Target, a bacterial glutaredoxin arsenate reductase: MKYKVAFVCVHNSCRSQMAEGWAKKLGGDIFEVYSAGTEKYPEVKPLAVQVMEEVGVDMSEHKPKLISDIPEVLDILITMGCNVTCPFVPNKHKEDWGLVDPSGGSIDDFRKTRDVIKRKVEELIERVKNGELLLN

Starting binder, a nanobody: QVQLVESGGGLVQPGGSLRLSCVASGFTLRSYLNNWFRQAPGKEREFVAGVILEEDSTYYADSVKGRFTVSRDDAKNTVYLQMNSLKPEDTGVYYCKRKDLLRGSGLWGQGTQVTVSS

Folding the sequences together gives this model.
């Protein structure tokens, strides 16, 4: 059985989409991966798609989603920097990664965020596999 | 039926040029990202070049900057990859990939072979 993990930010247009991409690629054997935003936004930021595809992460099916589009109950909830403003979704474990939003910045800003997110996803996978989270 | 079809590949000598075409059917040219990738035998598929229509901007891998140019013909729903000063290292199957940014859907072509050899 796979753990349900969701990555959440305000618009689901950049950071949470990158996290979904990395988590599906790196941890798809242990996770059911979701992402969502708290507000409507029409598209994934083009630069977010571009920098992920540069490193071989397929973003073909990625689109902004709302909290109502993901499971009502999660095993793991990760907020990308909207910690106090994100609505509650029932979960067994919650973290805020406090990531800088690269929107409006250069492609290099997006690349930096992409790489930070990869490392945090890798670390999350290791913590889950090592039994370090209380996921009863 | 929505499809991307690459063409224009072939055998060329080092220093030569080729122009690849990626023709889309069933798509409107509104808001999309169109990337070219390539894959050499025994290697992973790698990004080559792309265009983001809404930003009217192009992006290139370091290995092809100054030699390759992405362009488009909206009337023909076609994106081109002009490849100049070709090197043996450019050999591989070239794939076109397009993502509709608003609908959130993406599509890959079947690929076209480029071989650079003397």
């Amino acid at each position: 059985m796979k753990y349900k993990v969701a990555f959440v930010c305000v618009h689901n247009s950049c950071r949470s989409q990158m996290a979904e991409g990395w988590a599906k690629k790196l941890g798809g054997d242990i996770f059911e991966v979701y992402s969502a935003g708290t507000e409507k936004y029409p598209e994934v930021k083009p630069l977010a798609v571009q920098v992920m595809e540069e490193v071989g992460v397929d973003m073909s099916e990625h689109k902004p989603k709302l909290i109502s589009d993901i499971p009502e109950v999660l095993d793991i909830l990760i907020t990308m920097g909207c910690n106090v403003t994100c609505p509650f979704v029932p979960n067994k474990h919650k973290e805020d990664w406090g990531l800088v939003d690269p929107s409006g910045g250069s492609i290099d800003d997006f690349r930096k965020t992409r790489d930070v997110i990869k490392r945090k996803v890798e670390e999350l996978i290791e913590r889950v596999k090592n039994g370090e989270l209380l996921l009863n | 039926q929505v499809q991307l079809v690459e063409s224009g590949g072939g055998l060329v000598q080092p220093g030569g040029s080729l122009r690849l075409s990626c023709v889309a059917s069933g798509f409107t040219l509104r808001s999309y990202l169109n990337n070219w990738f390539r894959q050499a035998p025994g290697k992973e598929r790698e990004f080559v070049a792309g265009v983001i229509l809404e930003e009217d901007s192009t992006y290139y891998a370091d290995s092809v900057k100054g030699r390759f140019t992405v362009s488009r013909d909206d009337a023909k729903n076609t994106v081109y990859l002009q490849m100049n000063s070709l090197k043996p290292e450019d050999t591989g199957v070239y794939y076109c990939k397009r993502k509709d940014l608003l609908r959130g859907s993406g599509l890959w072509g079947q690929g076209t072979q480029v071989t650079v050899s003397s």

The site on the target combines helical residues (P46, L47, V49, Q50, E53, E54, I107, R111) with two loops, P42 to V44 and D58 to P64. Numbering is sequential along each chain, not by an antibody scheme. Every structure and effect described here comes from computer prediction, not measurement. Each candidate is made from, and compared with, the best design so far, called the incumbent.

## Candidate 1

Q: Binder L101, in CDR3, packs against target E43 and P46. What does L to I at position 101 do?

A: Predicted binding is much weaker, and no reliable pose emerges. Isoleucine branches nearer the backbone, which may not suit the loop as it stands.

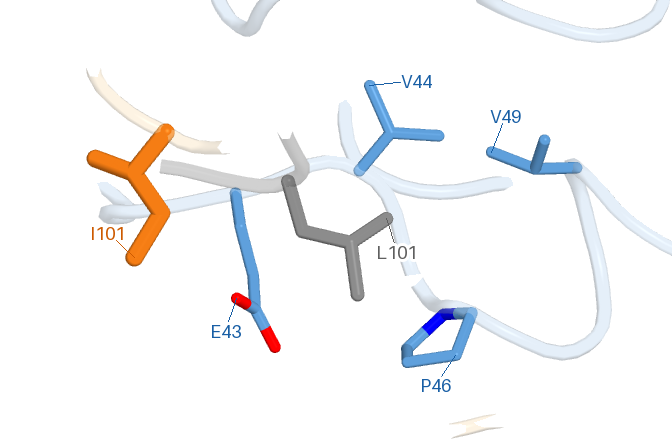
L to I at 101, overlaid on the earlier pose near target E43 and P46 (old side chain gray, new orange, target blue). In every panel, a dashed line is a polar contact in that particular model; the text goes by what most predictions agree on, which may be fewer bonds.

## Candidate 2

Q: In CDR3, K97 forms salt bridges with target E53 and D58, while G106 hydrogen-bonds backbone to backbone with target S60. What about K to H at position 97 with G to Y at position 106?

A: The pair is computed to be strongly unfavorable, leaving the placement uncertain. Lost charge, added bulk or both could be responsible.

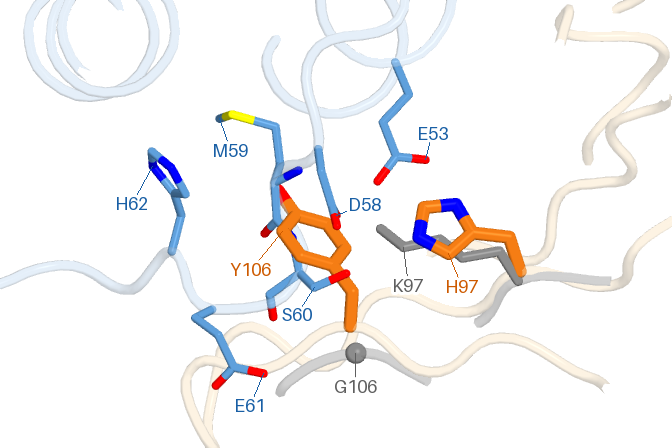
K to H at 97 and G to Y at 106, overlaid near target E53, D58 and S60.

## Candidate 3

Q: Binder K99 hydrogen-bonds to the target backbone at M59, S60 and H62, and binder G104 grazes that loop. How do K to P at position 99 and G to T at position 104 fare?

A: Predicted binding is greatly reduced, with no dependable pose. Proline cannot donate those bonds, though either substitution might distort CDR3.

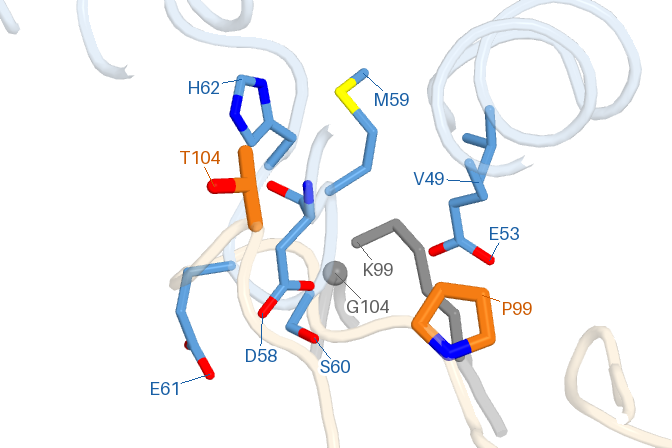
K to P at 99 and G to T at 104, overlaid near target M59 to H62.

## Candidate 4

Q: What does G to L at position 106 do alone, where the binder backbone bonds to target S60?

A: Predicted binding is far weaker and the pose is unresolved. With the present neighbors, a side chain may crowd that bond.

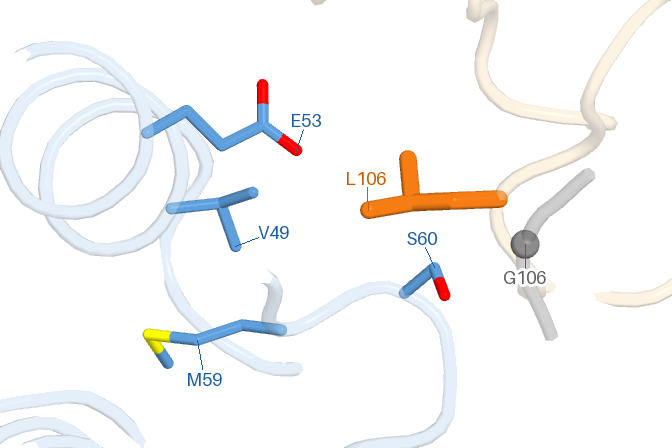
G to L at 106, beside target M59 and S60.

## Candidate 5

Q: Binder E55, in CDR2, only brushes target P46 and L47. What follows from E to L at position 55?

A: Predicted binding is improved, making this the incumbent. L55 packs against target L47, and binder I52 reaches target Q50. A nonpolar side chain probably suits this hydrophobic patch better than a charge.

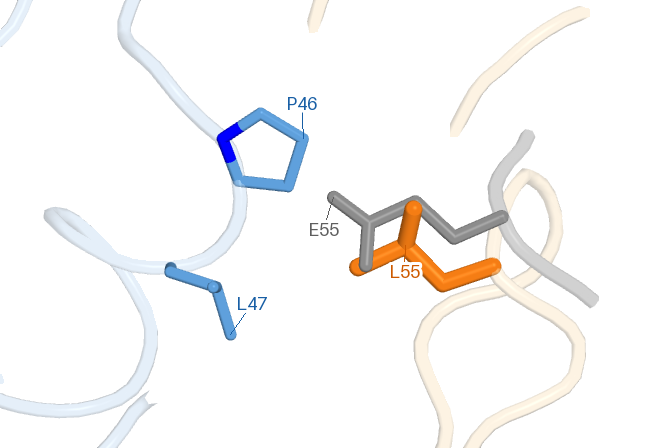
E to L at 55, beside target P46 and L47.

## Candidate 6

Q: Binder L33, in CDR1, rests on target V49 and Q50, and binder E54 lies near the like-charged target E43. What about L to G at position 33 with E to D at position 54?

A: Predicted binding is sharply reduced, with no trustworthy pose. Glycine gives up the packing and aspartate keeps the negative charge, but their effects cannot be separated.

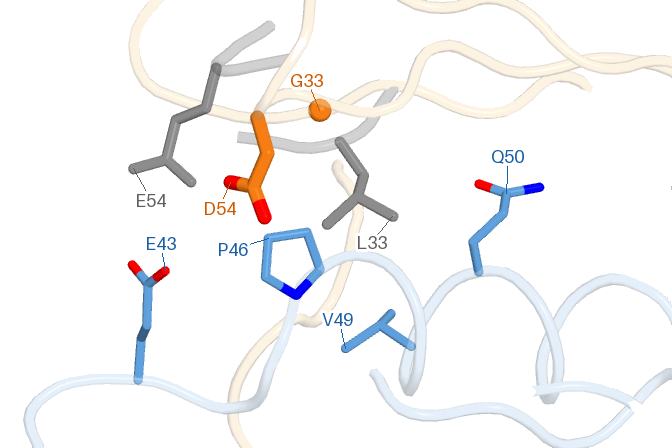
L to G at 33 and E to D at 54, overlaid near target E43, V49 and Q50.

## Candidate 7

Q: Binder N35 hydrogen-bonds to target Q50 and E53, and binder L102 leans on target E43. How do N to F at position 35 and L to R at position 102 fare?

A: Predicted binding is stronger, and both substitutions are carried forward. F35 packs across target V49, Q50 and E53, while R102 adds a salt bridge to target E43. Broader packing and complementary charge could each contribute.

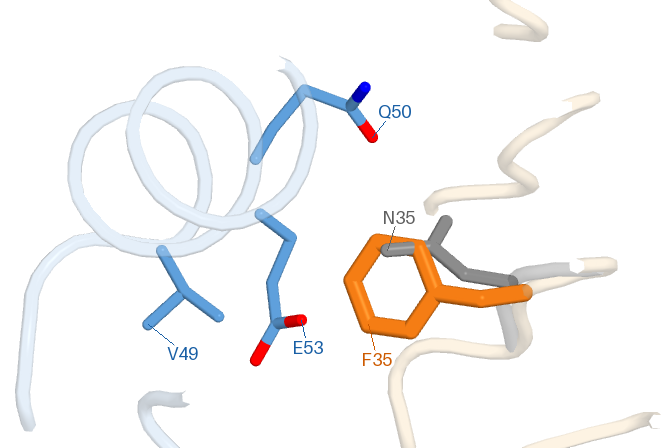
N to F at 35, beside target V49, Q50 and E53.

## Candidate 8

Q: Binder K97 still pairs with target E53 and D58, and binder K99 bonds to the backbone of target S60 and H62. What about K to N at position 97 with K to F at position 99?

A: This is computed to be highly unfavorable, and the binder finds no settled position. Removing two positive charges beside an acidic surface is a plausible cause.

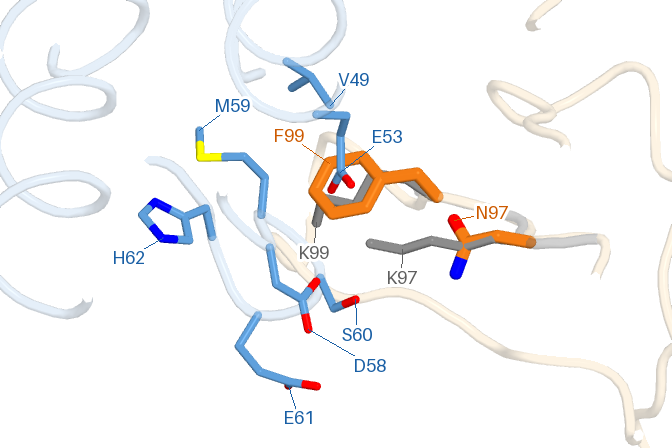
K to N at 97 and K to F at 99, overlaid near target E53, D58 and S60.

## Candidate 9

Q: Binder L101 touches target E43 and P46 and now shares a backbone hydrogen bond with target V44. What does L to F at position 101 do?

A: Predicted binding is much weaker, without a credible pose. The ring may be too large for this spot.

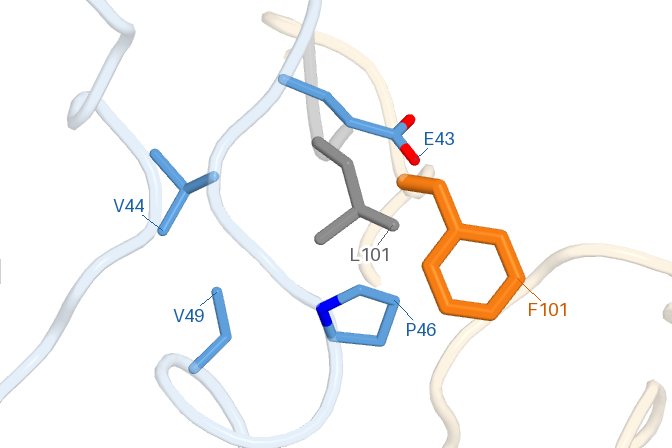
L to F at 101, beside target E43, V44 and P46.

## Candidate 10

Q: Binder K99 contacts target M59, S60 and H62, while binder L101 contacts target E43, V44 and P46. What follows from K to N at position 99 with L to I at position 101?

A: The pair is computed to be favorable and joins the incumbent. N99 hydrogen-bonds to target E53, and I101 keeps leucine's contacts while adding target V49. Binder G106 loses its bond to target S60. Isoleucine fared poorly in candidate 1, so its fit seems to depend on N99 or the intervening substitutions.

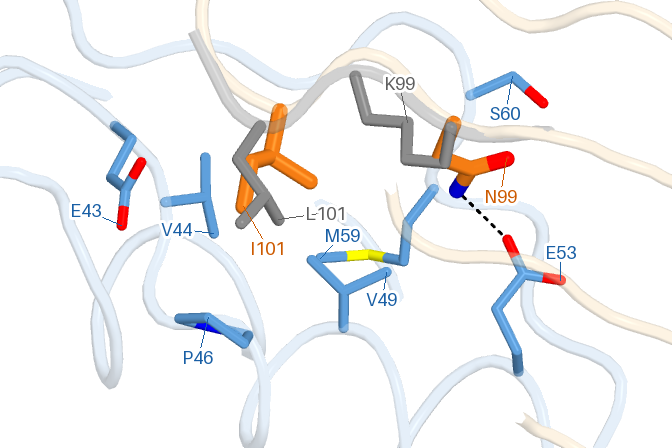
K to N at 99 and L to I at 101, beside target V44, V49 and E53.

## Candidate 11

Q: Binder L33 now packs against target P46 and V49. How does L to F at position 33 fare?

A: Predicted binding is greatly reduced, and the pose becomes uncertain. The space probably fits leucine better than a rigid ring.

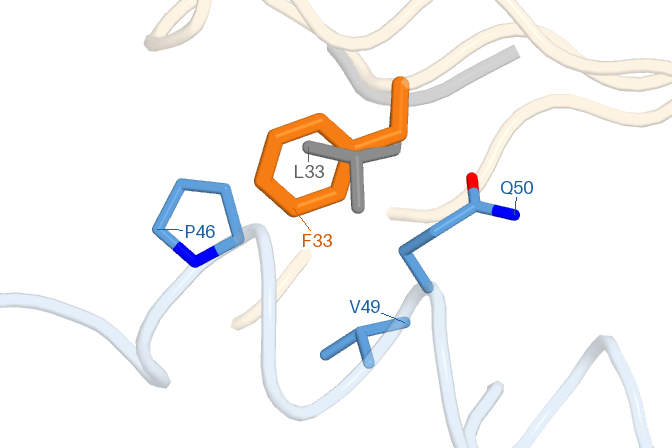
L to F at 33, overlaid near target P46 and V49.

## Candidate 12

Q: Binder D100 makes only glancing contact with target H62. What does D to T at position 100 do?

A: Predicted binding is far weaker. T100 skims target S60, and binder I101 loses target V49. These small shifts do not explain so large an effect; aspartate may help shape CDR3.

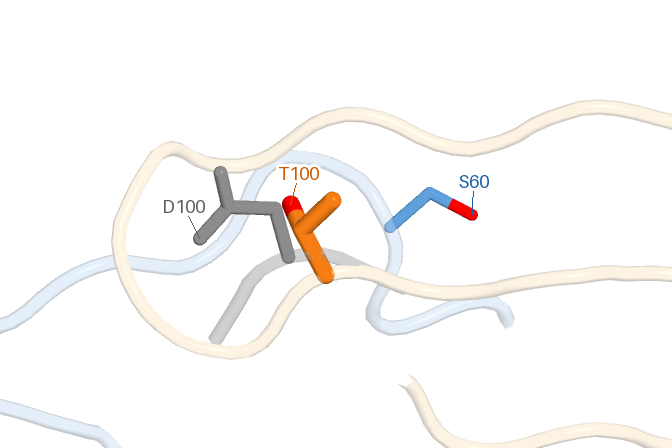
D to T at 100, beside target S60.

## Candidate 13

Q: In CDR2, I52 packs on target P46, and Y59 covers target L47, Q50 and I107. What about I to F at position 52 with Y to K at position 59?

A: The combination is computed to be very unfavorable, with no reliable placement. Phenylalanine may crowd the proline, or lysine may cover the nonpolar patch poorly.

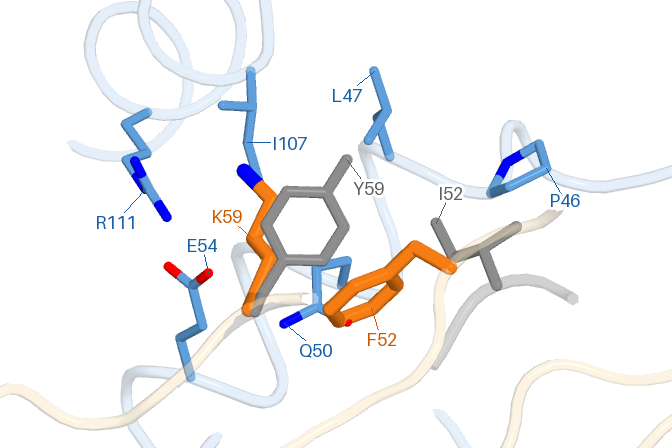
I to F at 52 and Y to K at 59, overlaid near target P46, L47 and I107.

## Candidate 14

Q: Binder F35 lies against target Q50 and E53. What follows from F to D at position 35?

A: Predicted binding is drastically reduced, and no clear pose remains. Aspartate likely sacrifices packing and repels target E53.

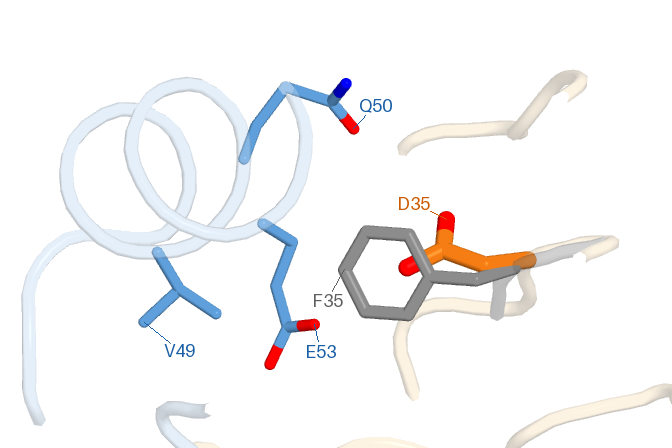
F to D at 35, beside target Q50 and E53.

## Candidate 15

Q: Binder N99 hydrogen-bonds to target E53, and binder G106 now just grazes target S60. How do N to G at position 99 and G to W at position 106 fare?

A: Predicted binding is weaker, so the incumbent stays. W106 packs on target V49 and S60, but G99 makes no lasting contact. Backbone bonds from binder I101 to target V44 and binder S105 to target S60 also disappear, and these losses may outweigh the new packing.

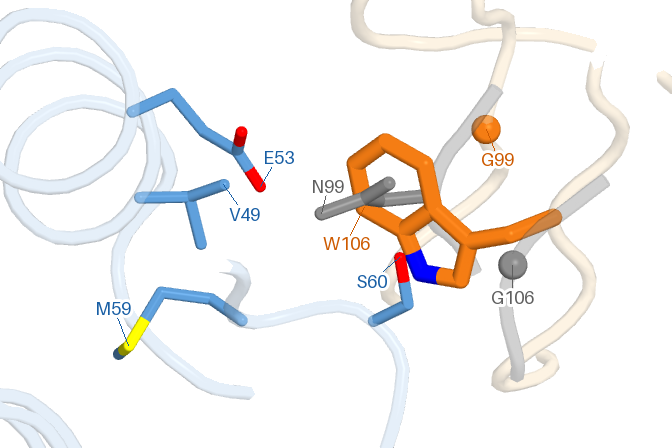
N to G at 99 and G to W at 106, beside target V49, E53 and S60.

## What the predictions favor

The best design is candidate 10, with far stronger predicted binding than the start and a confidently modelled interface. It carries F35, L55, N99, I101 and R102.

Final sequence: QVQLVESGGGLVQPGGSLRLSCVASGFTLRSYLNFWFRQAPGKEREFVAGVILELDSTYYADSVKGRFTVSRDDAKNTVYLQMNSLKPEDTGVYYCKRNDIRRGSGLWGQGTQVTVSS

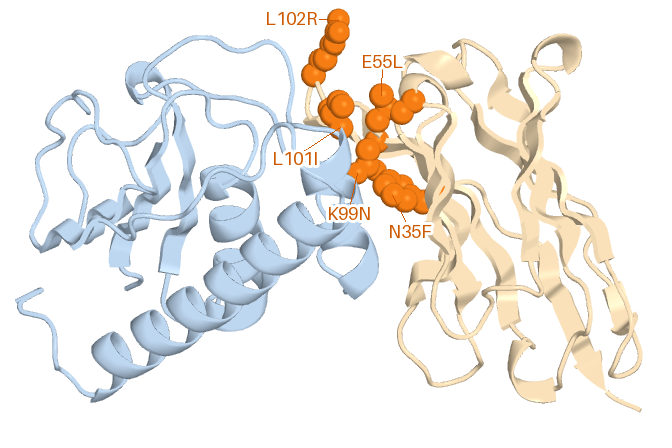
The final complex, target pale blue and binder pale orange, with side chains that differ from the start as orange spheres.

The predictions favor nonpolar cover over the target's P46 to Q50 stretch: aliphatic side chains at binder positions 33, 52, 55 and 101, and aromatics at 35 and 59. Framework F37 and F47 rest on target E53 and E54.

The target's acids are met by positive or polar partners: binder K97 for E53 and D58, N99 for E53, and R102 for E43. CDR3 also makes backbone bonds to target V44 and S60. Several of these preferences rest on paired substitutions, so individual credit is uncertain.

The predictions argue against phenylalanine at binder position 33 or 101, negative charge at 35, threonine in place of D100, and bulk at 106, where every candidate with a larger residue has weaker predicted binding.